Scientist: How does an antibody hold a largely helical surface where glutamates and lysines lie among greasy side chains? Burying the greasy parts helps, but burying a charge without a partner is costly. Our target is an archaeal tetrapyrrole biosynthesis glutamyl-tRNA reductase dimerisation domain-containing protein.

Target: MVHNRNKLIDLFIGNISNSIVHKILEKAIDNEEIVSRYEKELLNSWEIAKKYREKINPKTKLPEKDIEYVKDKIIKKVRKELVLRISKGYENIDLNLIEKLVDESLEKMEII

Starting antibody Fv: VH: EVQLVQSGAEVKKPGSSVKVSCKASGGSFSSSAFSWVRQAPGQGLEWMGGIVPIFGTANYAQKFQGRVTITADESTSTAYMELSSLRSEDTAVYYCARTHPGLVSPLAGIGSWGQGTLVTVSS VL: NFMLTQPHSVSESPGKTVTISCTRSSGNIGNSFVYWYQQRPGSAPTTVIYRRDERPSGVPDRFSGSIDSSSNSASLTISGLKTEDEADYYCQSSDRSLYALVFGGGTKLTVL

Colleague: All structures and outcomes here are computed predictions, not assay results. Numbering runs sequentially along each chain, without an antibody scheme. Each candidate is built on and compared with the current lead, initially this Fv.

Scientist: VH Ile54, in CDR-H2, rests against target Trp46. Is I54Q likely to gain or lose affinity?

Colleague: Likely to lose a great deal. The glutamine cannot be placed reliably, but a polar amide is presumably a poor substitute for hydrocarbon beside tryptophan.

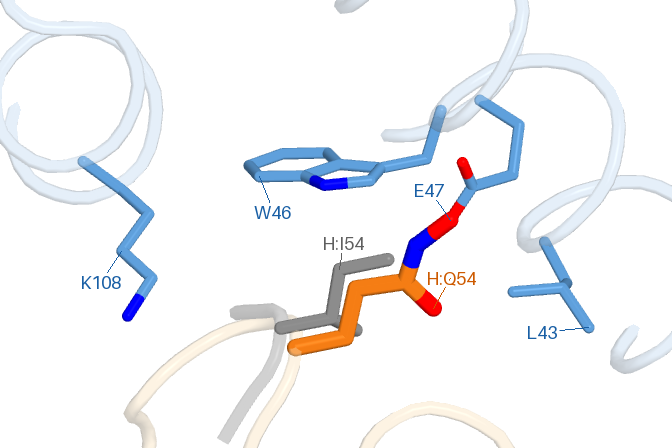
VH I54Q, old side chain gray and new orange, with target Leu43, Trp46, Glu47 and Lys108 in blue. Only one of the repeated predictions is pictured each time, with dashes for its possible hydrogen bonds; the discussion ignores those that don't recur across predictions.

Scientist: Neighbouring VH Pro53 makes a backbone hydrogen bond to target Lys108. Would P53L loosen the grip?

Colleague: No, the predicted grip tightens, making this the current lead. Leucine keeps that bond. Elsewhere, VH Phe55 gains target Lys23 and VL Phe33 adds a backbone bond to target Glu32, though VL Arg96 loses its salt bridge. Removing proline may let the interface resettle.

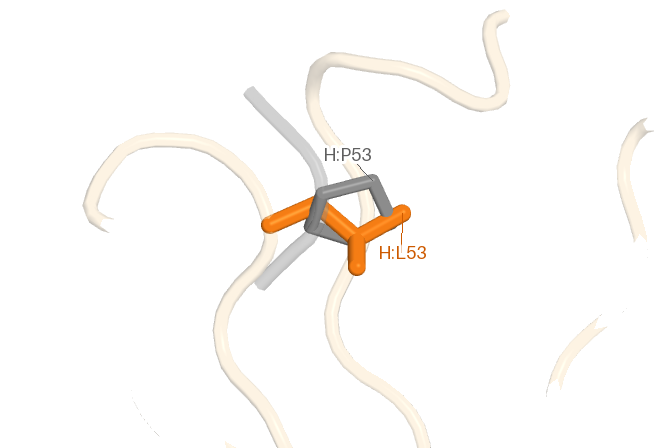
VH P53L, with no target residue near enough to draw.

Scientist: VH Ile54 still meets target Trp46. Is I54F a favourable replacement?

Colleague: No, it is predicted to be unfavourable. The ring reaches target Leu42 and Leu43 as well, but VL Phe33 loses its backbone bond. Extra bulk may disturb the wider fit.

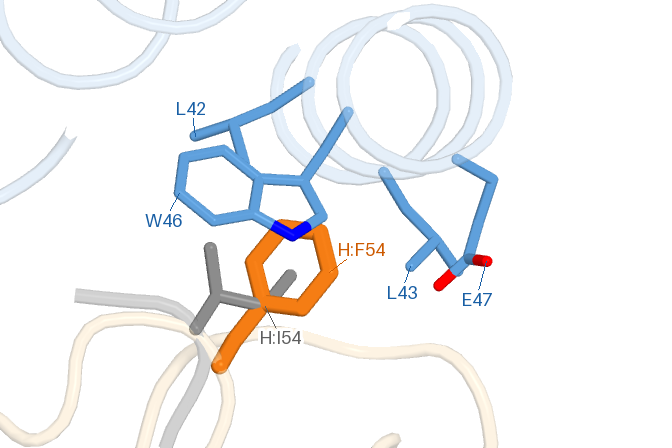
VH I54F with target Leu42, Leu43, Trp46 and Glu47.

Scientist: VL Ser32 in CDR-L1 and Ser94 in CDR-L3 both graze target Glu32. Does S32R/S94G bring stronger binding?

Colleague: No, modelled binding weakens. Arginine might seem suited to this acidic patch, but neither new residue has a dependable position, so the contacts leave the loss unexplained.

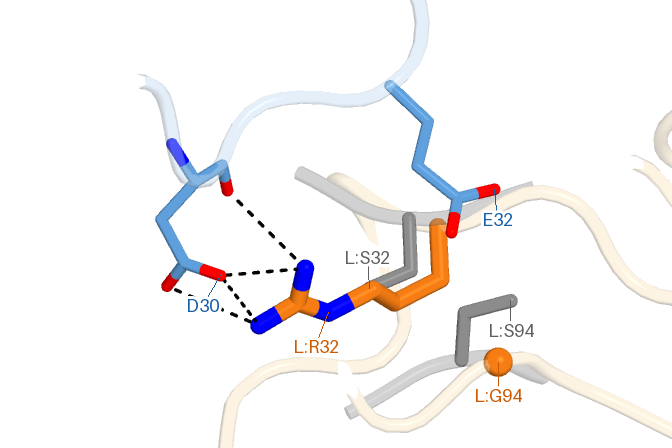
VL S32R/S94G with target Asp30 and Glu32.

Scientist: VH Val104, in CDR-H3, leans on target Leu43, while VL Ser94 skims target Glu32. Is VH V104P/VL S94T an improvement or a regression?

Colleague: Neither; it is predicted to perform on par, so the current lead stays. Proline touches target Glu39, Leu42 and Leu43, threonine stays peripheral, and VL Phe33 loses its backbone bond. Gains and losses may cancel.

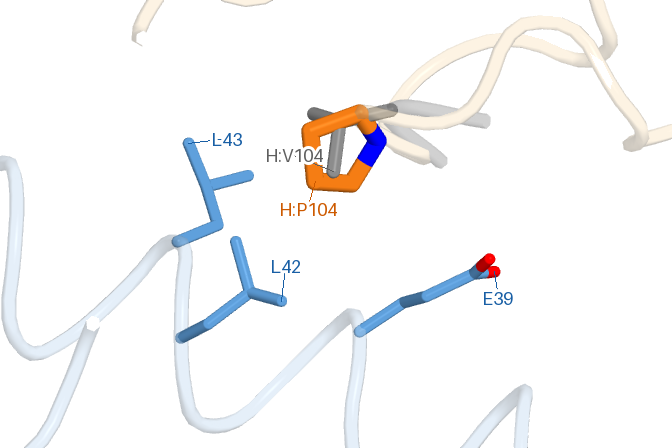
VH V104P with target Glu39, Leu42 and Leu43.

Scientist: VL Arg96, in CDR-L3, hydrogen-bonds to the target backbone at Glu26 and Ile29 and touches Val35. VL Ser32 brushes target Glu32. Should S32Y/R96Q gain or lose affinity?

Colleague: It is expected to lose affinity. Tyrosine hydrogen-bonds to target Asp30, but glutamine hardly reaches the target. Losing arginine's bonds is a plausible cause, though this pair alone cannot separate the replacements.

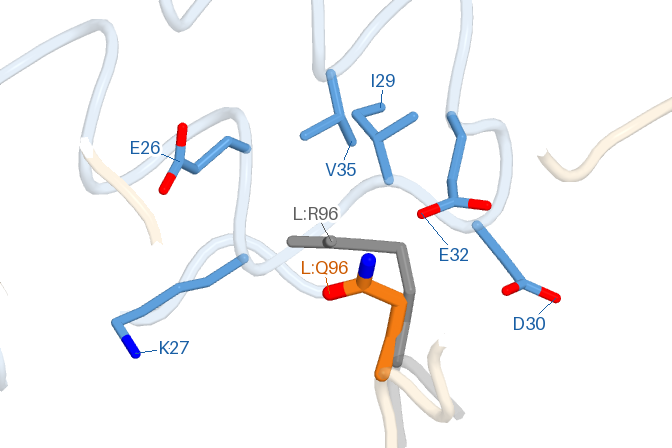
VL R96Q with target Glu26, Ile29, Asp30, Glu32 and Val35.

Scientist: VL Asn31, in CDR-L1, bonds backbone to backbone with target Glu32. Would N31H lose grip?

Colleague: No, the computed grip stays about the same, and the replacement is not kept. Histidine adds contact with the target's own Asn31 and preserves the backbone bond, which probably depends little on the side chain.

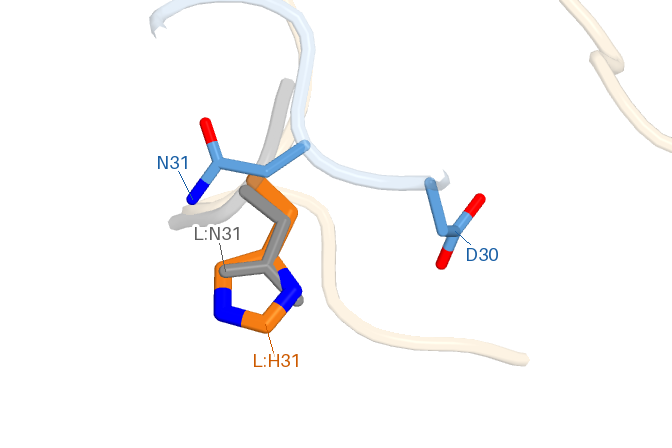
VL N31H with target Asp30 and Asn31.

Scientist: VH Ala108, in CDR-H3, has no lasting contact with the target. Could you say whether A108M is favourable?

Colleague: Yes, the prediction is favourable, and this becomes the current lead. Methionine lies against target Ser36 and Glu39, and VH Val104 gains a backbone bond to that glutamate. The long, flexible side chain seems to fill space alanine cannot reach.

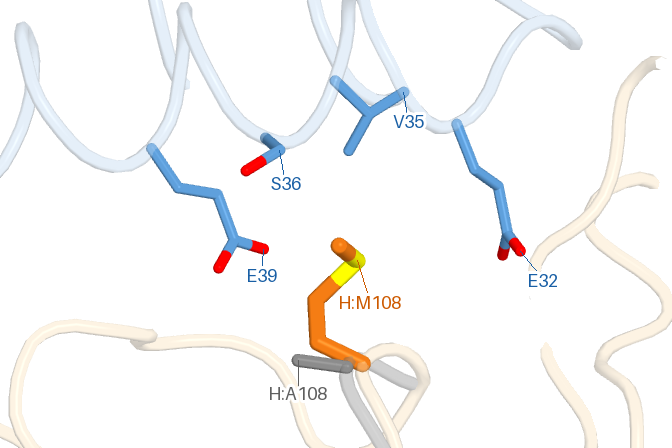
VH A108M with target Glu32, Val35, Ser36 and Glu39.

Scientist: VL Arg96 now bonds to the target's Ile29 backbone, touches its Asp30 and Val35, and forms a salt bridge with its Glu32. Does R96K strengthen binding?

Colleague: No, predicted binding weakens. Lysine bonds to the target backbone at Glu26 and Ile29, but lies against Lys27 and lacks the salt bridge. Charge alone appears insufficient; arginine's broad guanidinium group can engage more partners at once.

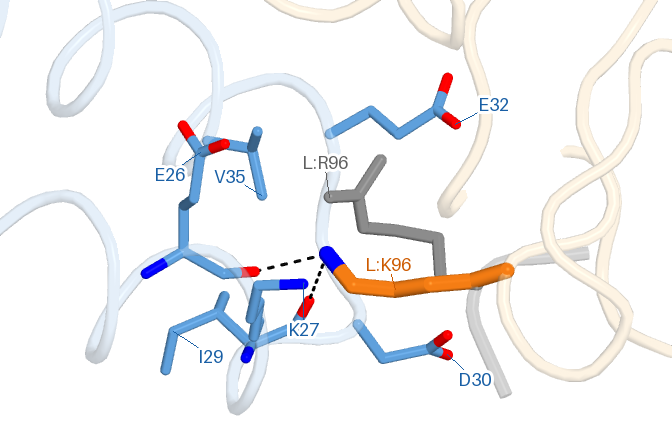
VL R96K with target Glu26, Lys27, Ile29 and Glu32.

Scientist: VH Val104 contacts target Glu39 and Leu43, and VH Met108 covers target Ser36 and Glu39. Is V104I/M108A an improvement or a regression?

Colleague: A large predicted regression. Isoleucine reaches target Leu42 but lacks valine's backbone bond, alanine loses methionine's contacts, and VL Arg96 loses its salt bridge. Removing methionine probably hurts, and isoleucine may add to the cost.

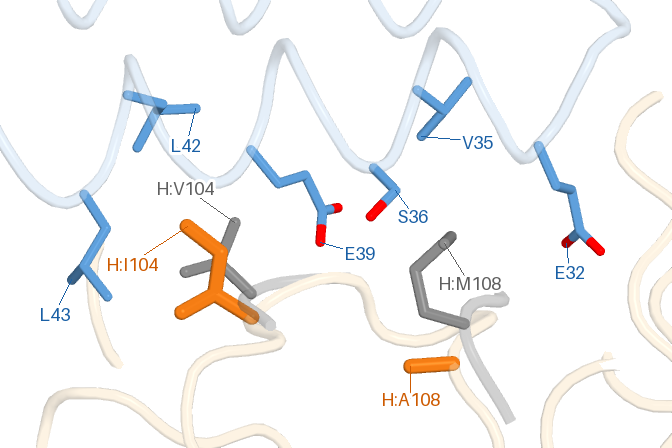
VH V104I/M108A with target Ser36, Glu39, Leu42 and Leu43.

Scientist: VH Ser105, in CDR-H3, makes a backbone hydrogen bond to target Glu39. Is S105H likely to gain or lose affinity?

Colleague: The expected loss is large. Histidine touches that glutamate without the bond, and the VL Arg96 salt bridge disappears. A small residue may be needed for the backbone to approach closely.

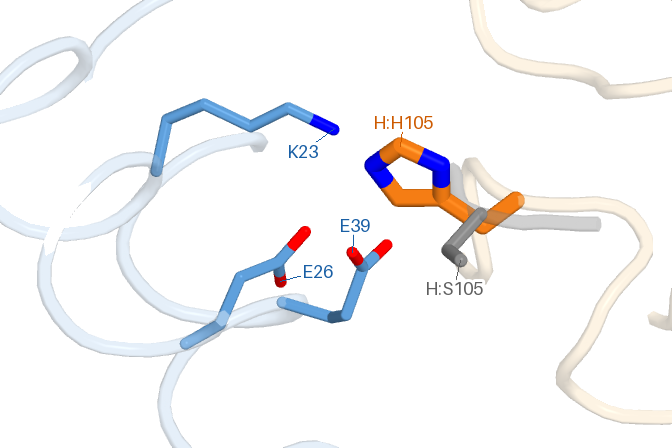
VH S105H with target Lys23, Glu26 and Glu39.

Scientist: Back at VH Ile54, against target Trp46, would I54W loosen the grip?

Colleague: Yes, the modelled grip loosens greatly. Tryptophan spreads across target Leu42, Leu43 and Trp46, but VH Phe55 loses target Leu42, and VL Arg51 its bond to target Ser36. With glutamine and phenylalanine also faring worse, this position seems to prefer a moderately sized aliphatic group.

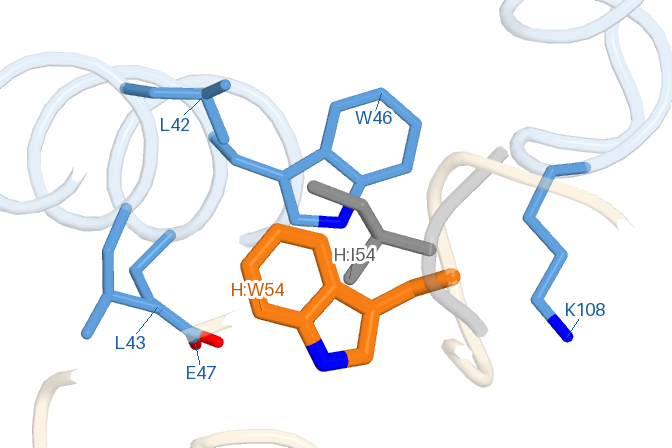
VH I54W with target Leu42, Leu43 and Trp46.

Scientist: VH Gly56, in CDR-H2, only just reaches target Lys108. Is G56L favourable?

Colleague: It is predicted to be neutral, so glycine stays. Leucine lies along that lysine, but covering a flexible, charged side chain may earn little.

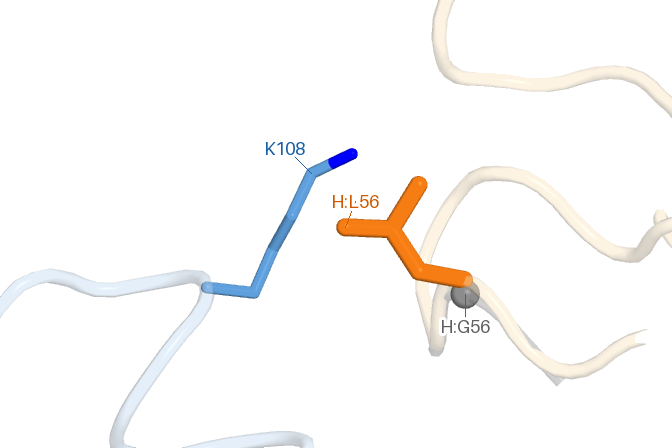
VH G56L with target Lys108.

Scientist: VH Val52 in CDR-H2 grazes target Lys23, and VH Leu103 in CDR-H3 brushes target Ser36 and Glu39. Does V52D/L103F bring stronger binding?

Colleague: Yes, stronger binding is predicted, and it becomes the current lead. Aspartate forms a salt bridge with target Lys23, and phenylalanine settles against target Ser36. Together they apparently outweigh VH Phe55 losing target Trp46 and VL Arg51 losing its hydrogen bond, but neither can be credited alone.

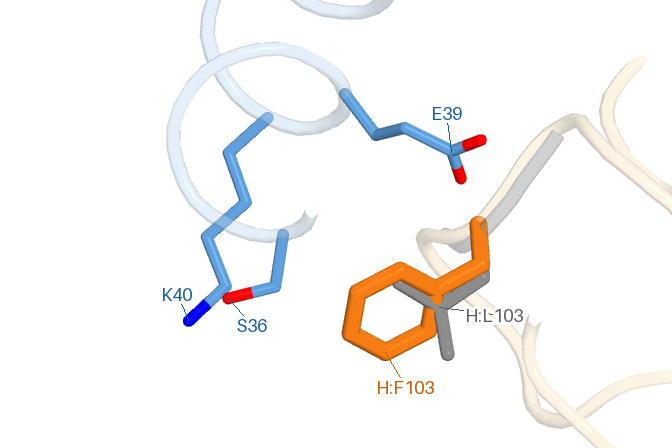
VH L103F with target Ser36, Glu39 and Lys40.

Scientist: VL Ser32 still makes only glancing contact with target Glu32. Is S32Y alone an improvement or a regression?

Colleague: Neither; computed binding is on par, and serine stays. Tyrosine again bonds to target Asp30, while VL Arg96 loses contact there, perhaps an even trade. This suggests R96Q drove the earlier paired loss, although the background differs.

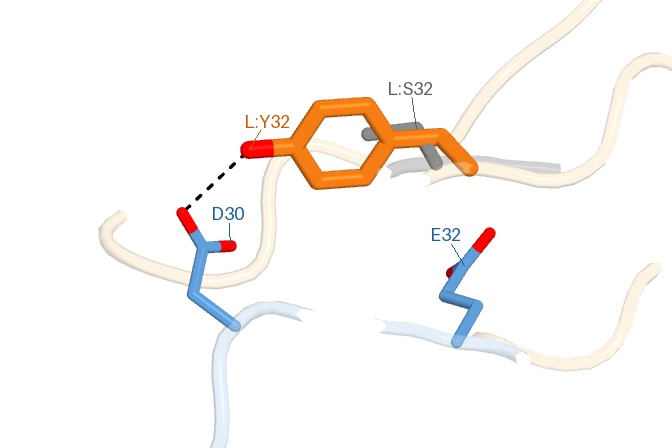
VL S32Y with target Asp30 and Glu32.

Scientist: Which candidate ranks best overall?

Colleague: The one carrying VH V52D/P53L/L103F/A108M, with VL unchanged. It is predicted to bind far better than the start, and its interface is modelled with confidence.

Its sequence: VH: EVQLVQSGAEVKKPGSSVKVSCKASGGSFSSSAFSWVRQAPGQGLEWMGGIDLIFGTANYAQKFQGRVTITADESTSTAYMELSSLRSEDTAVYYCARTHPGFVSPLMGIGSWGQGTLVTVSS VL: NFMLTQPHSVSESPGKTVTISCTRSSGNIGNSFVYWYQQRPGSAPTTVIYRRDERPSGVPDRFSGSIDSSSNSASLTISGLKTEDEADYYCQSSDRSLYALVFGGGTKLTVL

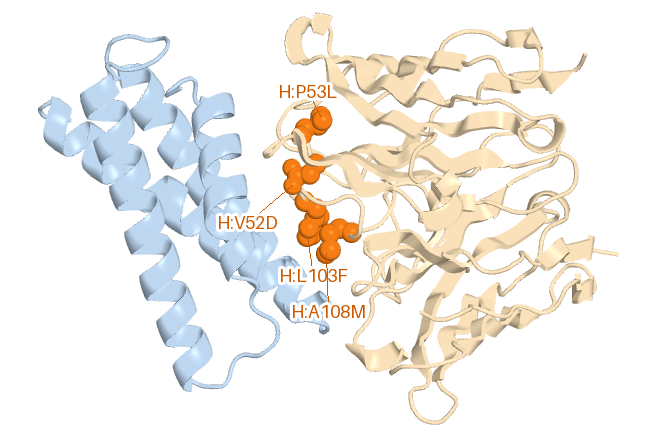
The final complex, target pale blue and binder pale orange, with side chains that differ from the start as orange spheres.

Scientist: So what does this target want from a binder?

Colleague: In CDR-H2, the predictions favor aliphatic VH Ile54 against target Trp46, and leucine over proline at VH position 53. Aromatic VH Phe55 covers target Lys23, Leu42 and Leu101. Polar partners surround them: VH Asp52 and framework Glu74 pair with target Lys23 and Lys108 respectively, and VH Thr57 bonds to target Glu104.

In CDR-H3, they favor compact VH Val104 and Ser105 offering their backbones to target Glu39, with long, hydrophobic VH Met108 against target Ser36. VH Phe103 sits there too, though it is supported only jointly with VH Asp52.

At the acidic patch, they favor VL Arg96 linking the target backbone and Glu32, alongside backbone bonds from VL Asn31 and Phe33 and a salt bridge from VL Arg52 to target Glu33.

They argue against glutamine or large aromatics at VH 54, histidine at VH 105, alanine at VH 108, and lysine or probably glutamine at VL 96. Extra contact alone often brings no predicted benefit, especially when an existing hydrogen bond is lost.